The target is the ribosome hibernation promoting factor of Klebsiella oxytoca: MQLNITGHNVEITPAMRDFVTAKFSKLEQFFDRINQVYIVLKVEKVTQIADANLHVNGGEIHASAEGQDMYAAIDGLIDKLARQLTKHKDKLKQH

The starting binder is a helical miniprotein of 82 residues: SAEEAARELDREFVEAYEEVLDHLEGEEAEELLARILAIFINAINDIALARELLAELRRAEGEAVRILIEMVERMIRRAESQ

Computed backbone of the complex, before any changes:
């Protein structure tokens, strides 16, 4: 899995990079066909946004979440990705 | 070591997730499984949410539900010990 993290109006600190990387590393344990992950962390006024595009076998998955801080936004992003990836994997197993 | 123990818990969680996924019955069970996965990934800083899920699971029955209950209980114990 290749993980790419970009910031818009926010400095990507080592702690923030480690936080995102650890979560996606855990996610990969459940979904081994994630090829590339493109993450954009951005701040718009007081709103912090975490956006992701995942290239997986069989398609692309996109999710976006907001929070009052970036760690909360990333947690919300993981929640949405877990739901979409679980649905994707469930569909693949129903053959 | 604590790191090795965490990796063994992760491996057991993945196996339980796969077993439940294979025996899913309906979209509601799929949603619960996805919520449990999200809590696990996020390292359970939201114990209140985990307890809420546990209460909902205890009202249901089935072998898959029993596995999910055990997974959530282990996550709560781990979070409380930190």
């Amino acid at each position: 899995m290749q993980l790419n993290i970009t910031g818009h109006n926010v400095e990507i600190t080592p702690a923030m990079r480690d936080f995102v990387t650890a979560k996606f590393s855990k996610l990969e344990q459940f979904f081994d066909r994630i090829n590339q992950v493109y993450i954009v962390l951005k701040v718009e006024k007081v709103t912090q946004i975490a956006d992701a595009n995942l290239h997986v076998n069989g398609g692309e998955i996109h999710a976006s979440a907001e929070g009052q801080d970036m760690y909360a936004a990333i947690d919300g992003l993981i929640d949405k990705l877990a739901r979409q990836l679980t649905k994707h994997k469930d569909k693949l197993k129903q053959h | 070591s604590a790191e090795e123990a965490a990796r063994e818990l992760d491996r057991e969680f993945v196996e339980a997730y796969e077993e439940v996924l294979d025996h899913l019955e309906g979209e509601e069970a799929e949603e619960l499984l996805a919520r449990i996965l999200a809590i696990f990934i996020n390292a359970i800083n939201d114990i209140a949410l985990a307890r809420e899920l546990l209460a909902e699971l205890r009202r249901a029955e089935g072998e898959a539900v029993r596995i999910l209950i055990e997974m959530v209980e282990r996550m709560i114990r781990r979070a409380e010990s930190q």

The site spans two helical stretches of the target, Lys23 to Phe30 and Asp75 to Lys93, plus the loop residue Phe31. Its hydrophobic centre, made of Leu27, Phe30, Phe31, Ile78 and Ala82, is bordered by charged side chains, mostly basic ones. The binder lays its first two helices across this surface. All the structures and binding changes described here are computational predictions, with no measurement to confirm them. Each step is compared with the parent sequence, meaning the best design up to that point.

The first step combines Phe13→Tyr and Asn42→Lys. In the binder's first helix, Phe13 rests on target Phe30; in its second, Asn42 hydrogen-bonds to target Lys23 and the backbone of Asp75. The pair is predicted to be slightly harmful and is dropped. Lys42 finds a salt bridge with target Asp79, but Tyr13 only grazes Phe30. Lost aromatic packing may outweigh the new charge pair, though the two effects cannot be separated.

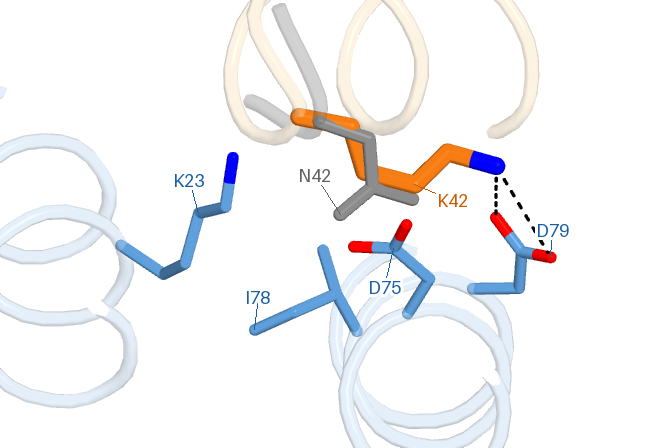
Binder Asn42→Lys beside target Lys23, Asp75, Ile78 and Asp79, with the old side chain gray, the new one orange and the target residues blue. The close-ups each come from a single predicted structure, whose polar contacts are dashed; the discussion ignores those that don't recur across predictions.

Next come Tyr17→Phe, Glu31→Arg and Arg78→Tyr. Binder Tyr17 lies against target Phe30 and Phe31 and hydrogen-bonds to Thr86, binder Glu31 pairs with target Arg83, and binder Arg78, in the fourth helix, sits near target Lys26. Predicted affinity is slightly higher, and all three enter the parent sequence. Phe17 still touches the same three residues, while Tyr78 has no lasting contact. Arg31 hardly reaches target Arg83, which now pairs with binder Glu27 and Glu30. Relief of repulsion near Lys26 could contribute, but no single substitution can take the credit.

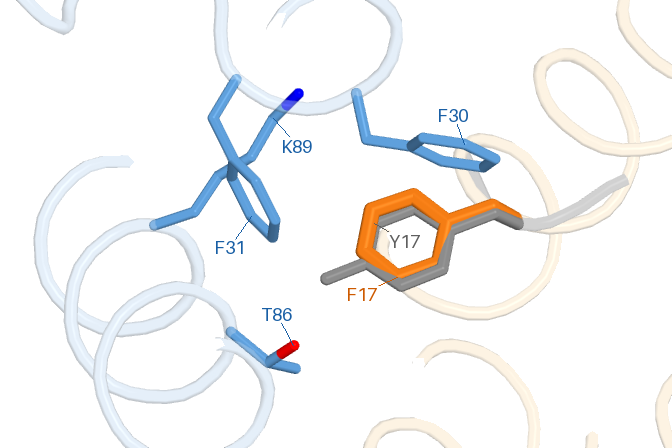
Binder Tyr17→Phe with target Phe30, Phe31, Thr86 and Lys89.

Leu33→Ala shortens a side chain in the binder's second helix that leans on target Thr86. This is predicted to destabilize the complex greatly, so leucine stays. Alanine scarcely reaches the threonine, and farther off binder Phe13 loses its packing against target Phe30. The leucine's bulk probably helps seat both helices as well as covering Thr86.

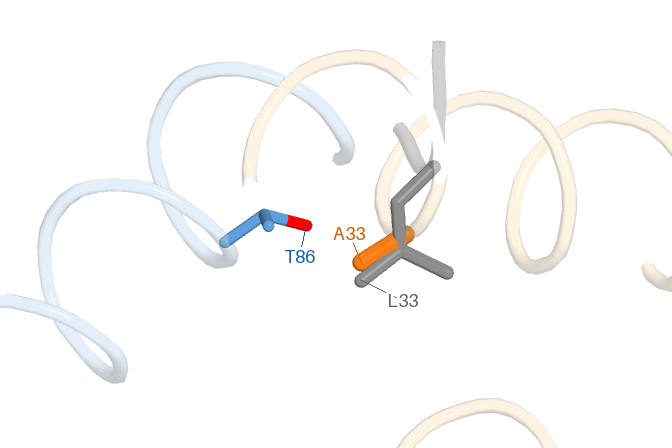
Binder Leu33→Ala next to target Thr86.

Ile41→Leu moves the branch point of a second-helix side chain lodged among target Lys23, Leu27 and Ile78. Predicted affinity is lower, and the parent sequence stands. Leu41 touches target Lys26, Leu27 and Ile78 and makes a backbone hydrogen bond with Lys23, while binder Arg31 comes close to the like charge of target Arg83. As the two isomers are similarly hydrophobic, shape is the likely issue.

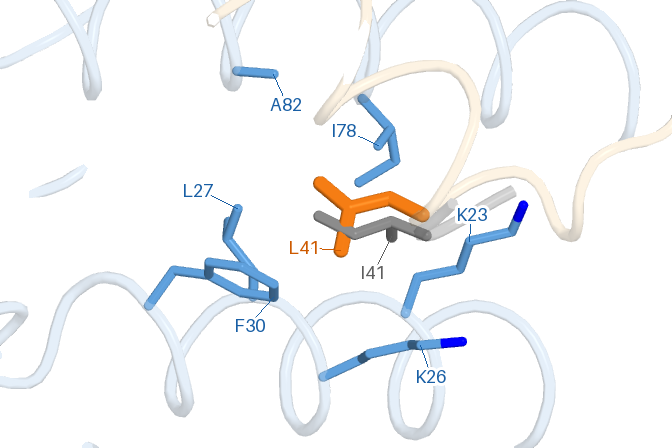
Binder Ile41→Leu among target Lys23, Lys26, Leu27, Phe30, Ile78 and Ala82.

With Phe13→Leu, the binder ring that rests on target Phe30 becomes an aliphatic group. The substitution is predicted to be harmful and is not kept. Leu13 makes only marginal contact with Phe30, and binder Phe17 slips off target Thr86. Tyrosine also loosened the Phe30 contact, which suggests that phenylalanine's particular size and shape suit this spot.

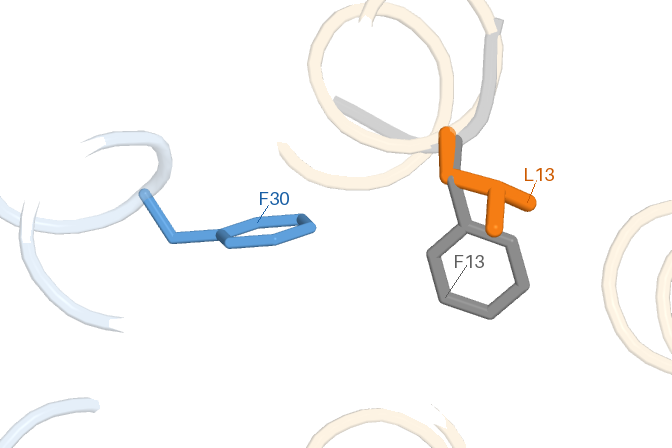
Binder Phe13→Leu facing target Phe30.

The following step pairs Asp10→Glu with Ile41→Leu. Binder Asp10, in the first helix, brushes target Lys26 and Gln29, while Ile41 sits against target Lys23, Leu27 and Ile78. Predicted affinity is far lower, and neither is retained. The binder cannot be placed reliably on the target, so there are no new contacts to interpret. Because Leu41 alone costs less, the longer acid at position 10 appears to add to the penalty, at least in this combination.

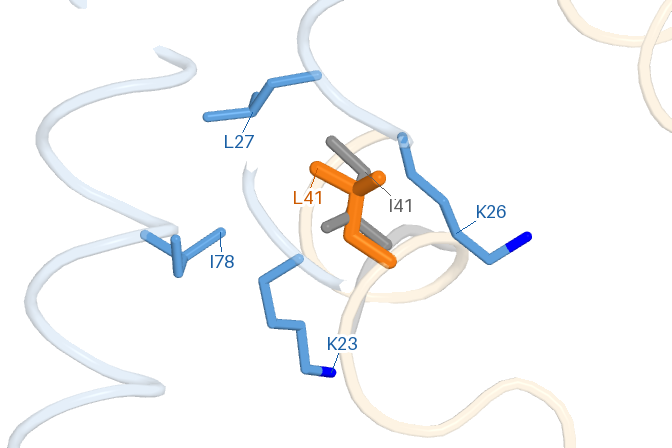
Binder Ile41→Leu with target Lys23, Lys26, Leu27 and Ile78.

Ala2→Pro alters the start of the binder's first helix, where alanine has no persistent contact with the target. It is predicted to be slightly helpful and joins the parent sequence. Proline does not engage the target either, so contacts do not explain the gain. Its restricted backbone is often well suited to the beginning of a helix, which may be the reason.

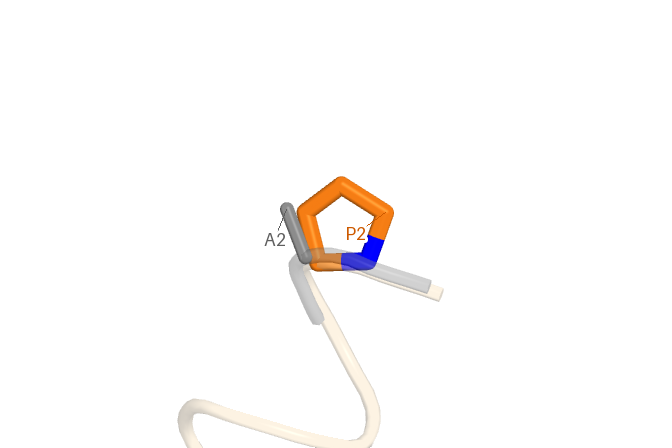
Binder Ala2→Pro, with no target residue near enough to be drawn.

Leu21→Glu puts a charge on the first helix, where the binder's leucine lies against target Lys89, Asp90 and Lys93. The change is predicted to destabilize the complex severely and is discarded. Glu21 does form a salt bridge with Lys89, but it also sits near the negative Asp90, and binder Glu18 loses its pairing with target Lys89 and Lys93. Leucine probably suits this charged patch because it can cover the lysines' hydrocarbon stems without repelling the aspartate or competing with Glu18.

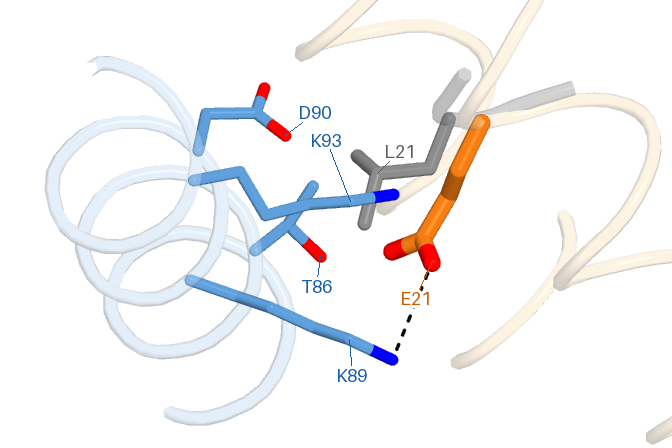
Binder Leu21→Glu beside target Thr86, Lys89, Asp90 and Lys93.

Ile41→Leu is then made in the parent sequence carrying Pro2, where the isoleucine contacts target Lys23, Lys26, Leu27 and Ile78. It is again predicted to be harmful, and Ile41 remains. Leucine once more exchanges packing against Lys23 for a backbone hydrogen bond, supporting the idea that the β-branched isoleucine fits this hollow better.

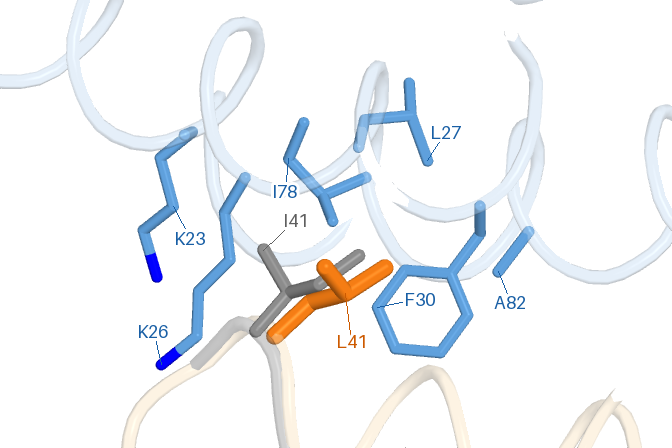
Binder Ile41→Leu surrounded by target Lys23, Lys26, Leu27, Phe30, Ile78 and Ala82.

Ala34→Gln, Leu37→Phe and Ile41→Phe together enlarge one face of the binder's second helix. Ala34 meets target Arg83 and Thr86, Leu37 meets target Phe30, Phe31 and Ala82, and Ile41 fills its hollow by target Leu27 and Ile78. Predicted affinity is much lower, leaving the parent sequence unchanged. No dependable arrangement of the complex emerges. The added bulk plausibly holds the helix off the target, although the blame cannot be assigned to any one residue.

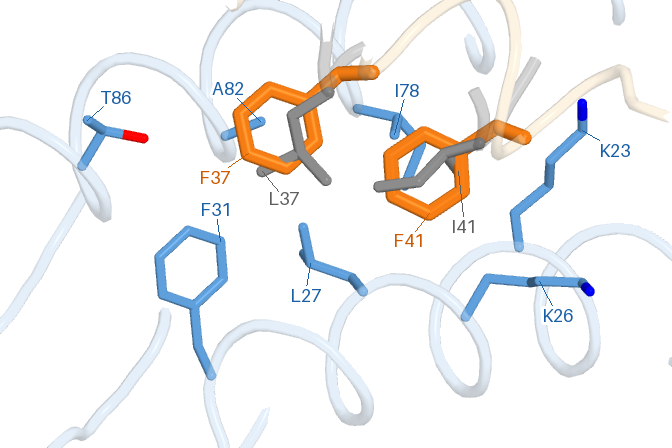
Binder Ile41→Phe and Leu37→Phe with target Lys23, Lys26, Leu27, Phe31, Ile78, Ala82 and Thr86.

Another step joins Leu37→Met to Asn45→Val. Binder Leu37 sits on target Phe30, Phe31 and Ala82, and Asn45, in a binder loop, just skims target Asp75. The pair is predicted to destabilize the complex and is set aside. Met37 keeps the aromatic neighbours but loses Ala82, Val45 has no regular partner, and binder Ala34 comes away from target Thr86. Flexible methionine may fill the centre less snugly than leucine, but it is not tested alone.

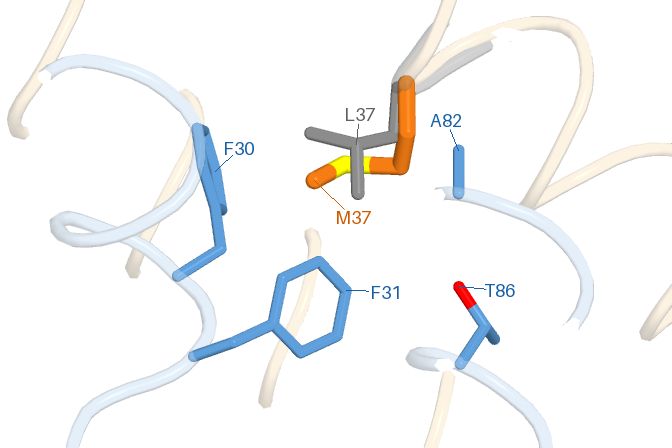
Binder Leu37→Met against target Phe30, Phe31, Ala82 and Thr86.

Ala5→Glu, Leu21→Gln and Glu30→Asp arrive together. Binder Ala5 is off the interface, Leu21 covers target Lys89, Asp90 and Lys93, and binder Glu30 pairs with target Arg83 while touching Lys87 near Asp90. The set is predicted to be very harmful and is not carried forward. Glu5 stays out of contact, Gln21 only skirts the target, and Asp30 has just a backbone hydrogen bond with Arg83. Binder Phe13 and Phe17 also lose aromatic contacts. The result is consistent with position 21 needing a nonpolar side chain, though the shorter acid at 30 may share responsibility.

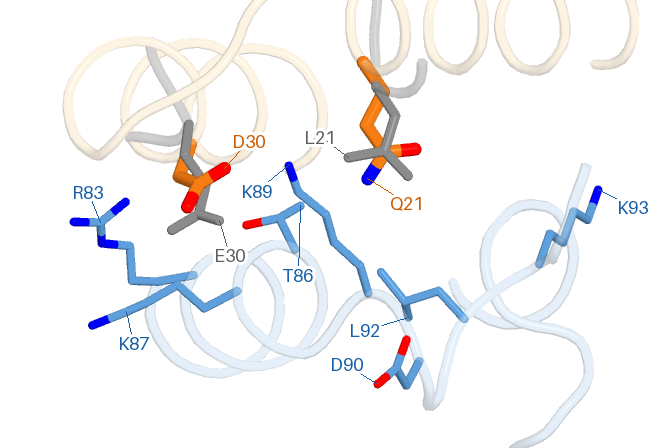
Binder Glu30→Asp and Leu21→Gln near target Arg83, Thr86, Lys87, Lys89, Asp90, Leu92 and Lys93.

Ile41→Phe, Asn42→Tyr and Asn45→Tyr place rings around the end of the binder's second helix. Ile41 touches target Lys23, Lys26, Leu27 and Ile78, Asn42 hydrogen-bonds to target Lys23 and the Asp75 backbone, and Asn45 lightly touches that same aspartate. Predicted affinity is far lower, so the parent sequence is retained. As with the earlier Phe41 variant, the binding geometry is too uncertain to read. Crowding and the loss of Asn42's hydrogen bonds are both reasonable explanations.

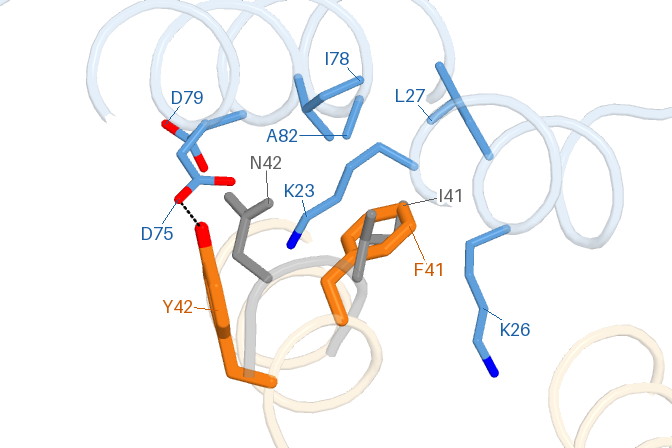
Binder Ile41→Phe and Asn42→Tyr with target Lys23, Lys26, Leu27, Asp75, Ile78, Asp79 and Ala82.

Arg31→Tyr and Asn45→Leu replace binder residues that make only glancing contact with target Arg83 and Asp75, respectively. Together they are predicted to stabilize the complex, and both are kept. Tyr31 lies against Arg83, whereas Leu45 makes no sustained contact. Offering the arginine an aromatic ring in place of another positive charge is a likely benefit, though neither substitution is isolated. Binder Glu27 and Glu30 give up their salt bridges to Arg83, so those appear dispensable here.

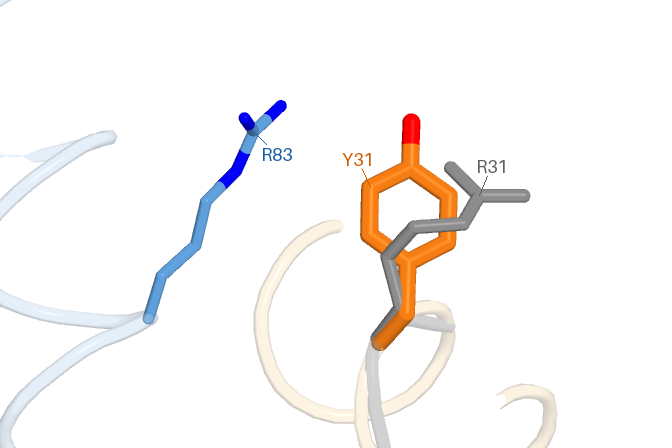
Binder Arg31→Tyr alongside target Arg83.

The best design overall carries Ala2→Pro, Tyr17→Phe, Glu31→Tyr, Asn45→Leu and Arg78→Tyr. Its predicted affinity is far higher than that of the starting binder, and its interface is modelled with confidence. Its sequence is: SPEEAARELDREFVEAFEEVLDHLEGEEAEYLLARILAIFINAILDIALARELLAELRRAEGEAVRILIEMVERMIRYAESQ

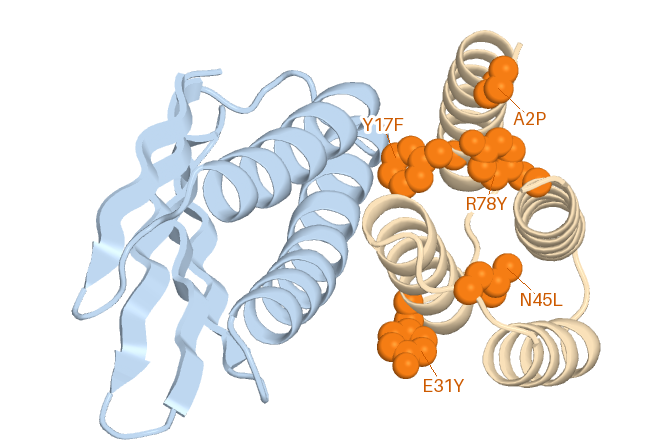
The whole final complex, with the target pale blue, the binder pale orange and the side chains that differ from the start as orange spheres.

Against this target, the predictions favor a closely fitted hydrophobic face. Binder Phe13 and Phe17, supported by Val14, Leu37 and Phe40, cover the target's patch at Phe30 and Phe31. Position 41 prefers isoleucine to leucine beside target Leu27 and Ile78, position 33 needs leucine's reach to target Thr86, and position 21 does best with a nonpolar side chain despite its charged surroundings. At the rim, the favored design keeps binder Asn42 hydrogen-bonded to target Lys23 and Asp75, pairs binder Glu18 and Asp22 with the target's lysines, and sets binder Tyr31 against target Arg83. The predictions argue against shrinking binder Leu33, putting an acid at 21, replacing Phe13, or adding several bulky side chains at once among positions 34, 37, 41 and 42, and they give little reason to trade good packing for a new salt bridge.